# Designing a minibinder against an F5/8 type C domain

A tryptophan on a surface loop was the most distinctive residue of this binding site, with two tyrosines, histidines and several arginines nearby. The target was an F5/8 type C domain-containing protein from Comamonadaceae, and the binder was a helical miniprotein of 72 residues. All structures and binding effects described here were computed, not measured.

Target sequence: MATTTKASLVNVALNKPATQSSVSRWSKPDEAGMAVNGIKSGEYSFHTDLEANPWWQVDLQEIFPITSLRIFNRGAKGSTTADRAKSLTVLISNDQARWEKIYSGGLSFGGELDGAPLILNTRGSKARYVRLQLEEKNYLHIDEVEIYTEVAKKGTAGKKKPAAKK

Starting design: QTREEKVRDILLKAETALDFFKRGRDPKILKEARKIHLDAKKEIRENYPELAEKPLEIVDDYSRQLEEEAAK

Predicted complex (target, then binder):
Amino acid sequence: MATTTKASLVNVALNKPATQSSVSRWSKPDEAGMAVNGIKSGEYSFHTDLEANPWWQVDLQEIFPITSLRIFNRGAKGSTTADRAKSLTVLISNDQARWEKIYSGGLSFGGELDGAPLILNTRGSKARYVRLQLEEKNYLHIDEVEIYTEVAKKGTAGKKKPAAKK
Amino acid sequence: QTREEKVRDILLKAETALDFFKRGRDPKILKEARKIHLDAKKEIRENYPELAEKPLEIVDDYSRQLEEEAAK
């Protein structure tokens, strides 16, 4: 068991399985995972079709106490295509049956190109599943989603009993 | 869906076709985008004449941009 003397933030979304509600006719199938591959190009990674309440979702594969999320849009805050995401809601769940909305939209945001991603401070809310959803008929397209938890670093100072060595 | 929302959907599709061509410059996408823009103008004129003035200008602007990109 690790004891914490210095915590670091770890992106628990990285390389986790993701799905999306639809795929635009000109994008490649199965690009949902590219929004959690750690690459922020300044363009979208996945692109839904035009539909009511399009969504993207990641399965973190276990429940984490989430300290923050960063959502990187395509382009810059205020551009036409970036602002398609103004109605974004963010929902969390442990079981995909009960969902808690932790953000309910209304803000322009950008991403890597303008340094203005959407940043949500979540104070340790428990989540296994994180869903981005627009609350209108539109296309949903996002560059990257980062989801942070606080973890103890290896070899933390202040352990009362280091791991037993043989 | 309201009639204004249906016209908004037409404009979103027209803009998105231009956007996909600009990203990849695929000749197949160019052909499809031209058709989408022509169909958008036809639908707006025929089915939404009361809303048509500004939306037709917008699709014409998307078409001008499409042809400028195609000529590069």
């Amino acid at each position: 068991m690790a004891t914490t003397t210095k915590a670091s933030l770890v992106n628990v979304a990285l390389n986790k399985p993701a799905t999306q509600s639809s795929v635009s006719r000109w994008s490649k199938p199965d690009e949902a995972g590219m929004a959690v591959n750690g690459i922020k190009s300044g363009e979208y990674s996945f692109h839904t079709d035009l539909e009511a309440n399009p969504w993207w979702q990641v399965d973190l594969q276990e429940i984490f106490p989430i300290t923050s999320l960063r959502i990187f849009n395509r382009g810059a805050k205020g551009s036409t295509t970036a602002d398609r995401a103004k109605s974004l809601t963010v929902l969390i769940s442990n079981d995909q049956a009960r969902w808690e909305k932790i953000y309910s939209g209304g803000l322009s945001f950008g991403g890597e190109l303008d340094g203005a991603p959407l940043i949500l401070n979540t104070r340790g809310s428990k989540a296994r599943y994180v869903r981005l959803q627009l609350e209108e008929k539109n296309y949903l397209h996002i560059d990257e989603v980062e989801i942070y938890t606080e973890v103890a670093k290896k070899g933390t100072a202040g352990k009362k009993k280091p791991a037993a060595k043989k | 869906q309201t009639r204004e929302e249906k016209v908004r959907d037409i404009l979103l599709k027209a803009e998105t076709a231009l956007d996909f061509f600009k990203r990849g410059r695929d000749p197949k996408i160019l052909k499809e985008a031209r058709k989408i823009h022509l169909d958008a103008k036809k639908e707006i004129r025929e089915n939404y004449p009361e809303l048509a003035e500004k939306p037709l200008e917008i699709v014409d602007d998307y078409s001008r941009q499409l042809e400028e990109e195609a000529a590069k």

Helix 1 of the binder supplied most of the starting contacts, while helix 2 rested against target W26. Each round added one mutation to the working design, meaning the best design up to that point.

## Round 1: F20L

F20L, in helix 1, was predicted to be strongly deleterious. The binder's phenylalanine had lain against target S24, W26, Y44 and H47, a largely aromatic patch. With leucine, the binder could not be placed reliably. Leucine's shape may have suited this patch poorly, although one substitution could not show that a ring was required.

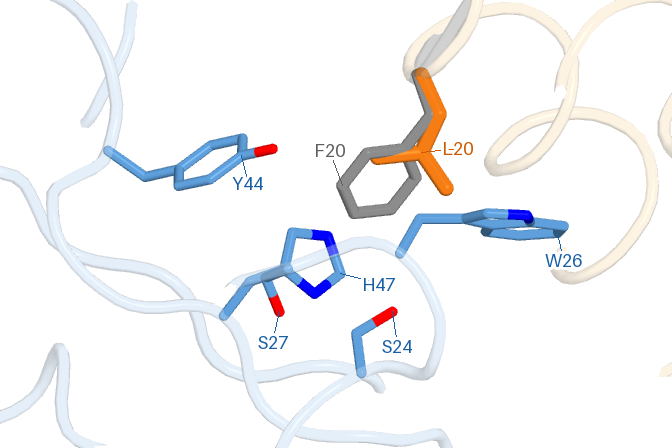
F20L overlaid on the earlier pose, with the old side chain in gray, the new one in orange, and target residues including W26, Y44 and H47 in blue. These views use one predicted model apiece and draw its polar contacts as dashes; a bond that most other predictions lack is treated as absent in the text.

## Round 2: E15P

With E15P, predicted affinity fell sharply. Binder E15 had formed a salt bridge with target R84, and the variant had no dependable binding mode. Proline removed the charge and put a residue with no backbone amide hydrogen inside helix 1, so either the lost bridge or a distorted helix could have been responsible.

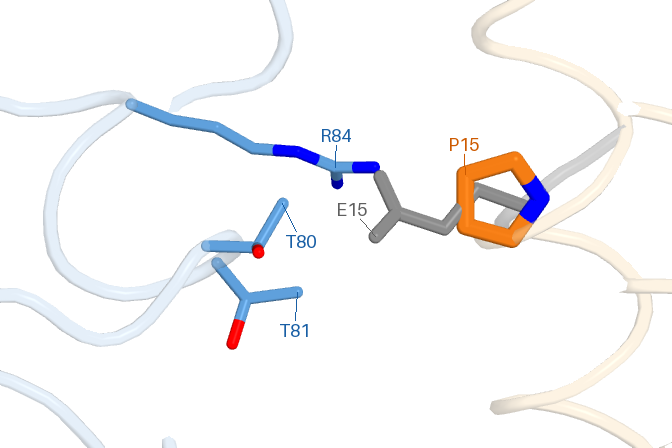
E15P on the earlier pose, beside target T80, T81 and R84.

## Round 3: L12A

Shortening a helix 1 side chain with L12A was predicted to be highly deleterious. The leucine had only grazed target L50, R84, K137, N138 and Y139, yet the alanine variant gave no trustworthy complex. Such light contacts did not explain the size of the effect, though leucine may have filled useful space between them.

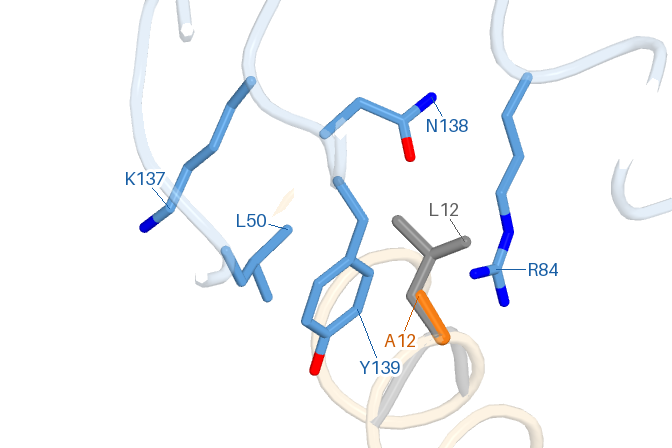
L12A on the earlier pose, among target L50, R84, K137, N138 and Y139.

## Round 4: T16E

T16E was predicted to be beneficial and entered the working design. In the middle of helix 1, threonine had hydrogen-bonded to target R84 and touched Y139. The longer glutamate formed salt bridges with target R74 and R84, hydrogen-bonded to H47, and lay against W26, H47 and Y139. A carboxylate able to reach both arginines probably accounted for the gain.

Neighboring contacts shifted too. Binder D19 traded its salt bridge with target R74 for one with R84 and gained a hydrogen bond to T81, while binder F20 lost contact with target S24 and H47.

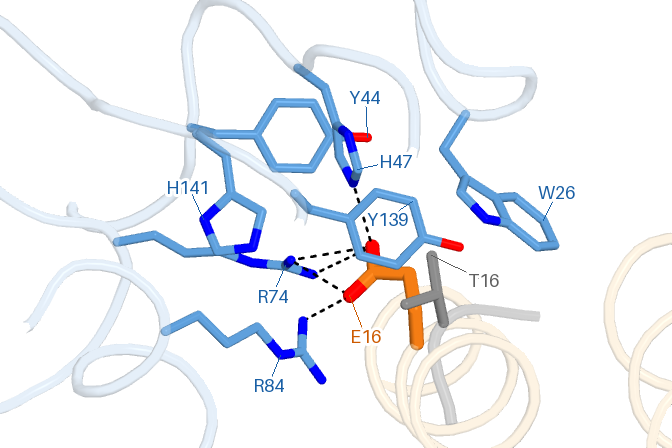
T16E with target W26, H47, R74, R84 and Y139.

## Round 5: R23Y

After R23Y, predicted affinity dropped steeply. This helix 1 arginine had contacted target E43 and Y44, forming a salt bridge with the first and a hydrogen bond with the second. Tyrosine merely rested against E43. Its rigid, uncharged ring apparently could not reproduce the polar contacts of a long, flexible side chain.

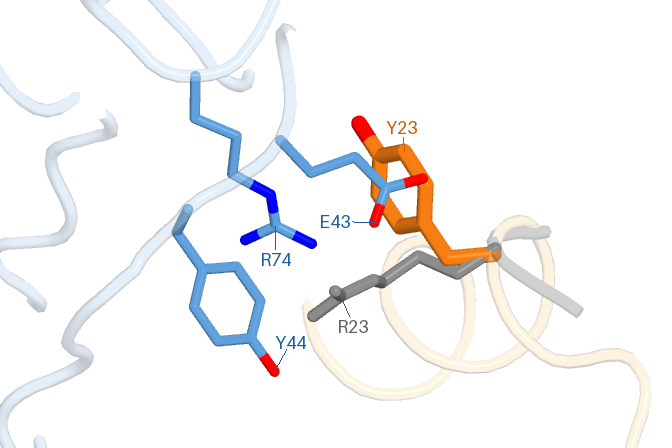
R23Y near target E43, Y44 and R74.

## Round 6: E15Y

The mutation E15Y was predicted to be severely deleterious. In the working design, E15 hydrogen-bonded to target T80 as well as pairing with R84; with tyrosine, the binder's placement became uncertain. Helices tolerate tyrosine far better than proline, so the two substitutions together suggested that the glutamate's own contacts mattered.

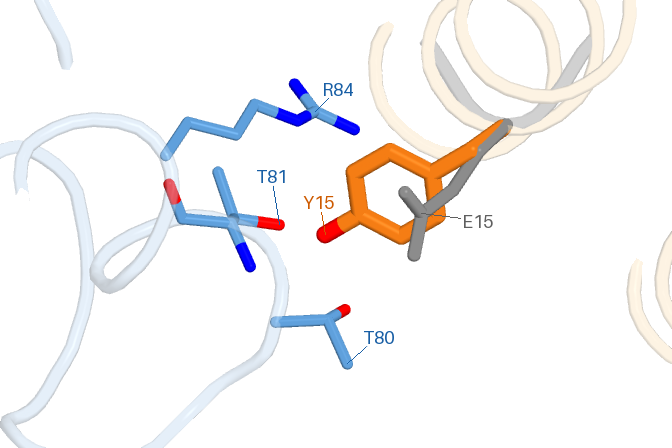
E15Y superimposed on the earlier pose, with target T80, T81 and R84.

## Round 7: R8Y

R8Y brought a large fall in predicted affinity. Early in helix 1, the arginine had made a salt bridge with target E136 and a hydrogen bond to the backbone of K137. No reliable complex emerged with tyrosine, which lacked the positive charge that had probably secured this end of the helix.

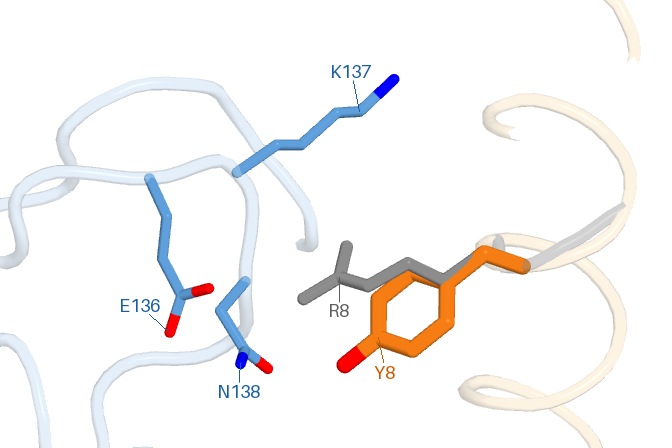
R8Y on the earlier pose, next to target E136, K137 and N138.

## Round 8: E32H

In helix 2, E32H was predicted to be strongly deleterious. Binder E32 formed a salt bridge with target R25 in the working design, and the histidine variant had no well-defined position on the target. Histidine, mostly uncharged at neutral pH, was presumably a poor partner for that arginine.

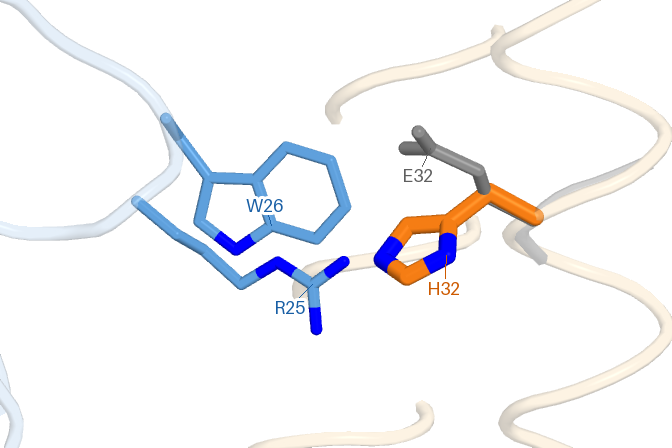
E32H overlaid on the earlier pose, with target R25 and W26.

## Round 9: I29L

With I29L, predicted affinity fell a long way. The helix 2 isoleucine had leaned on target W26, and its isomer left the binding mode unresolved. The two side chains differ in branching rather than size, but this single contact did not readily explain so large a loss.

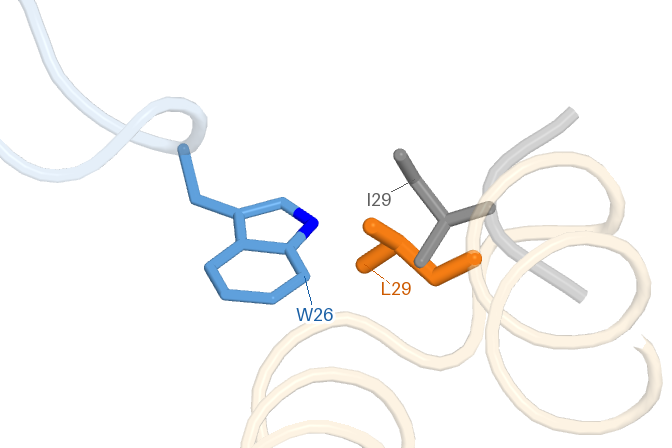
I29L beside target W26.

## Round 10: E32A

E32A was predicted to be highly deleterious. Alanine could not replace the salt bridge to target R25, and the modelled complex was unreliable. Both a ring and a small side chain had now fared badly at binder position 32, which pointed to the missing carboxylate more than to crowding.

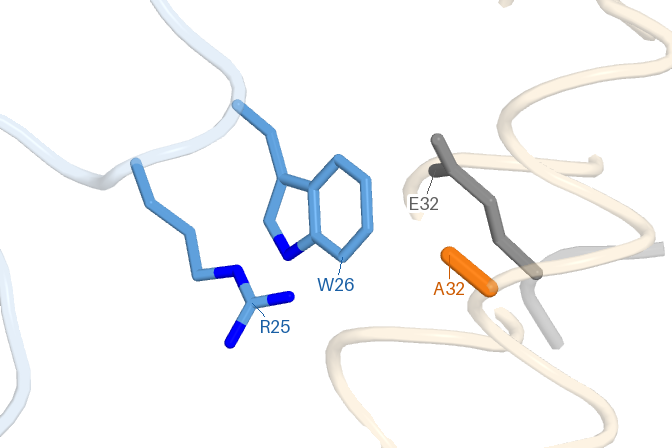
E32A with target R25 and W26.

## Round 11: E16Y

E16Y sent predicted affinity sharply down. The binder's glutamate had linked target R74, R84 and H47, whereas the tyrosine variant could not be positioned with confidence. Despite the surrounding aromatic rings, this part of the target seemed to favor a negative charge over another ring.

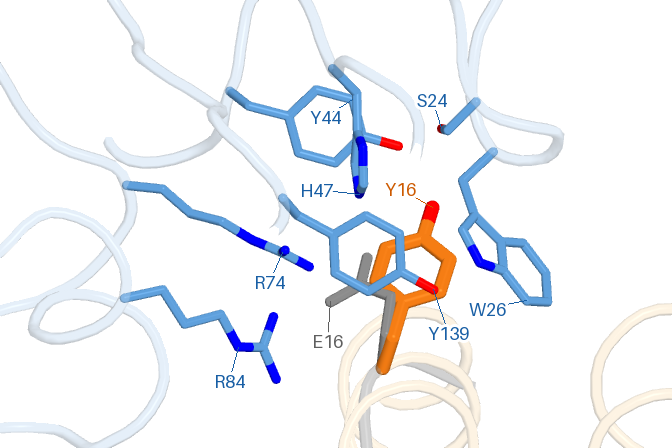
E16Y on the earlier pose, among target W26, H47, R74, R84 and Y139.

## Round 12: L12W

Enlarging binder position 12 with L12W was predicted to be severely deleterious. Leucine sat against target L50 in the working design, and tryptophan yielded no credible arrangement of the two proteins. Taken with L12A, this suggested a space that alanine underfilled and tryptophan overfilled.

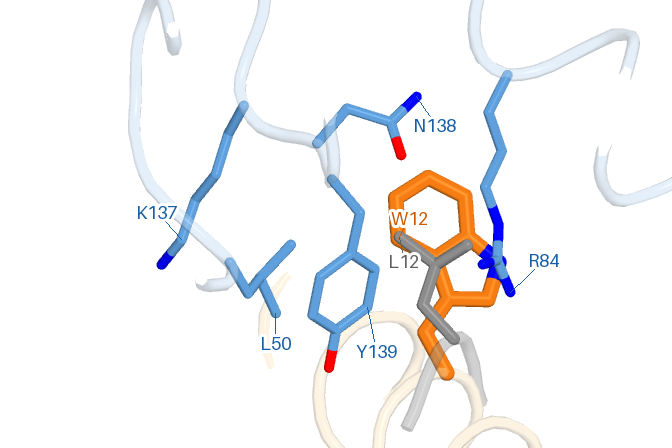
L12W with target L50, R84, K137, N138 and Y139.

## Round 13: F20I

Predicted affinity rose with F20I, and the mutation was carried forward alongside T16E. Isoleucine touched target W26 and Y44, just as phenylalanine had. Elsewhere, binder L12 gained contact with target R84, and binder E32 with the side of R25, so the smaller residue may have let the helices settle more closely.

The ring was therefore dispensable here. Leucine had been tried before T16E changed the neighboring contacts, so its opposite outcome could have reflected either side-chain shape or background.

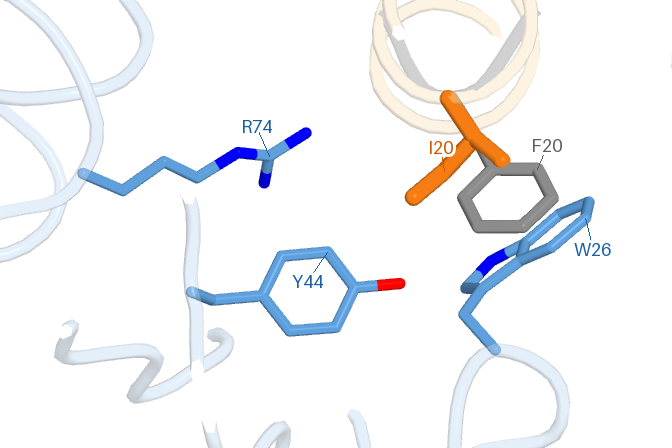
F20I near target W26, Y44 and R74.

## Round 14: I20Q

I20Q was predicted to be beneficial, and glutamine replaced isoleucine in the working design. It kept the contact with target W26 and exchanged packing against Y44 for a hydrogen bond. Glutamine's methylene groups and polar amide plausibly suited a patch offering both a ring face and a hydrogen-bonding partner. The gain came even though binder I29 lost contact with target W26 and binder E32 lost its packing against R25, keeping the salt bridge.

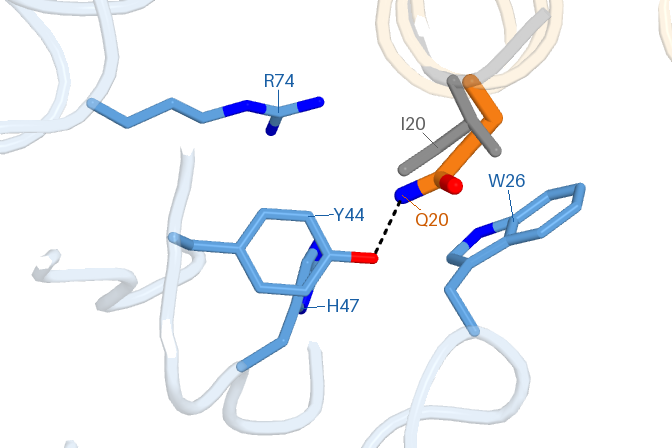
I20Q with target W26, Y44, H47 and R74.

## Round 15: E16T

The reversion E16T made predicted affinity fall steeply. Glutamate had still bridged target R74 and R84 and hydrogen-bonded to H47, and the short, neutral threonine left no dependable pose. Threonine had been tolerated in the starting design, so the interface may have come to rely more on E16 once binder F20 was gone.

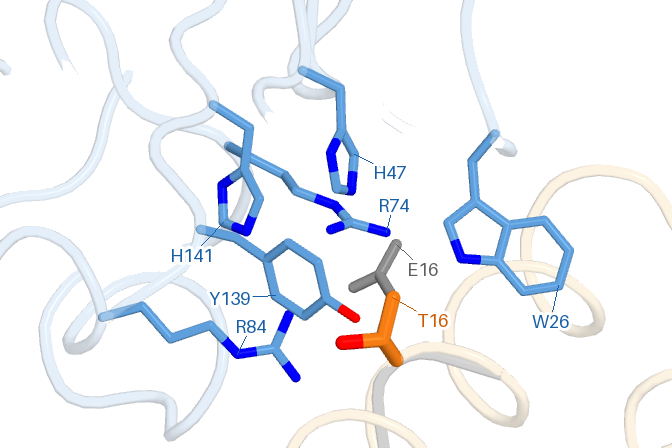
E16T on the earlier pose, among target W26, H47, R74, R84 and Y139.

## Round 16: R23N

R23N was predicted to be deleterious and was not kept. By now, binder R23 lay against target E43 and Y44 and hydrogen-bonded to both the backbone and side chain of Y44. Asparagine retained only the E43 contact, probably because it was too short. As with R23Y, the loss of Y44 contacts was the likely cost.

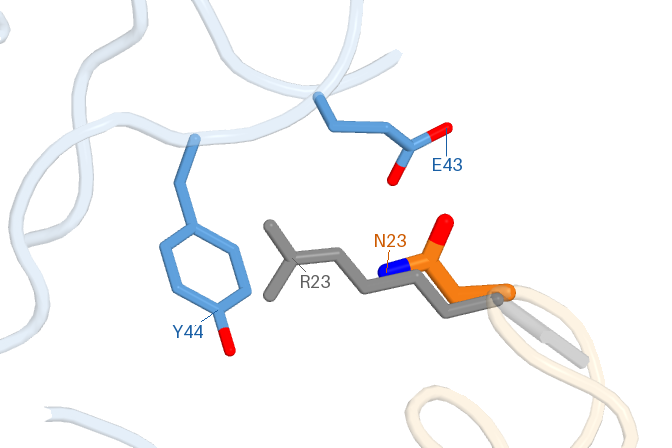
R23N beside target E43 and Y44.

## The final design

The best design came from round 14. It differed from the start by T16E and F20Q, the latter reached through isoleucine, and its predicted binding was far better, with a confidently modelled interface.

Final sequence: QTREEKVRDILLKAEEALDQFKRGRDPKILKEARKIHLDAKKEIRENYPELAEKPLEIVDDYSRQLEEEAAK

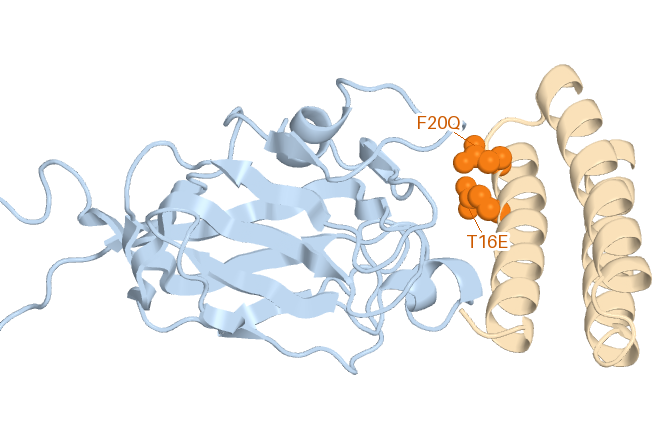
The final complex, with the target in pale blue, the binder in pale orange, and the side chains changed by T16E and F20Q as orange spheres.

## What the target wanted from a binder

The predictions favored an acidic cluster on helix 1 facing the target's arginines. Binder E16 was central, reaching target R74, R84 and H47, while binder E15 and the untested D19 paired with R84 and hydrogen-bonded to target T80 and T81, respectively. At position 20, glutamine did best, touching target W26 and hydrogen-bonding to Y44.

Around this center, the predictions favored a medium-sized hydrophobic residue at binder position 12, arginine at 8 for target E136, arginine at 23 for target E43 and Y44, and glutamate at 32 for target R25. Binder A17 and I36 also lay against W26, though neither was varied.

The changes to avoid, by these predictions, were removing the carboxylates at 15, 16 or 32, replacing either interface arginine, shrinking or greatly enlarging L12, and putting proline into helix 1. Even leucine at 20 or 29 was strongly disfavored in the designs where it was tried, so hydrophobic character alone was a poor guide beside target W26.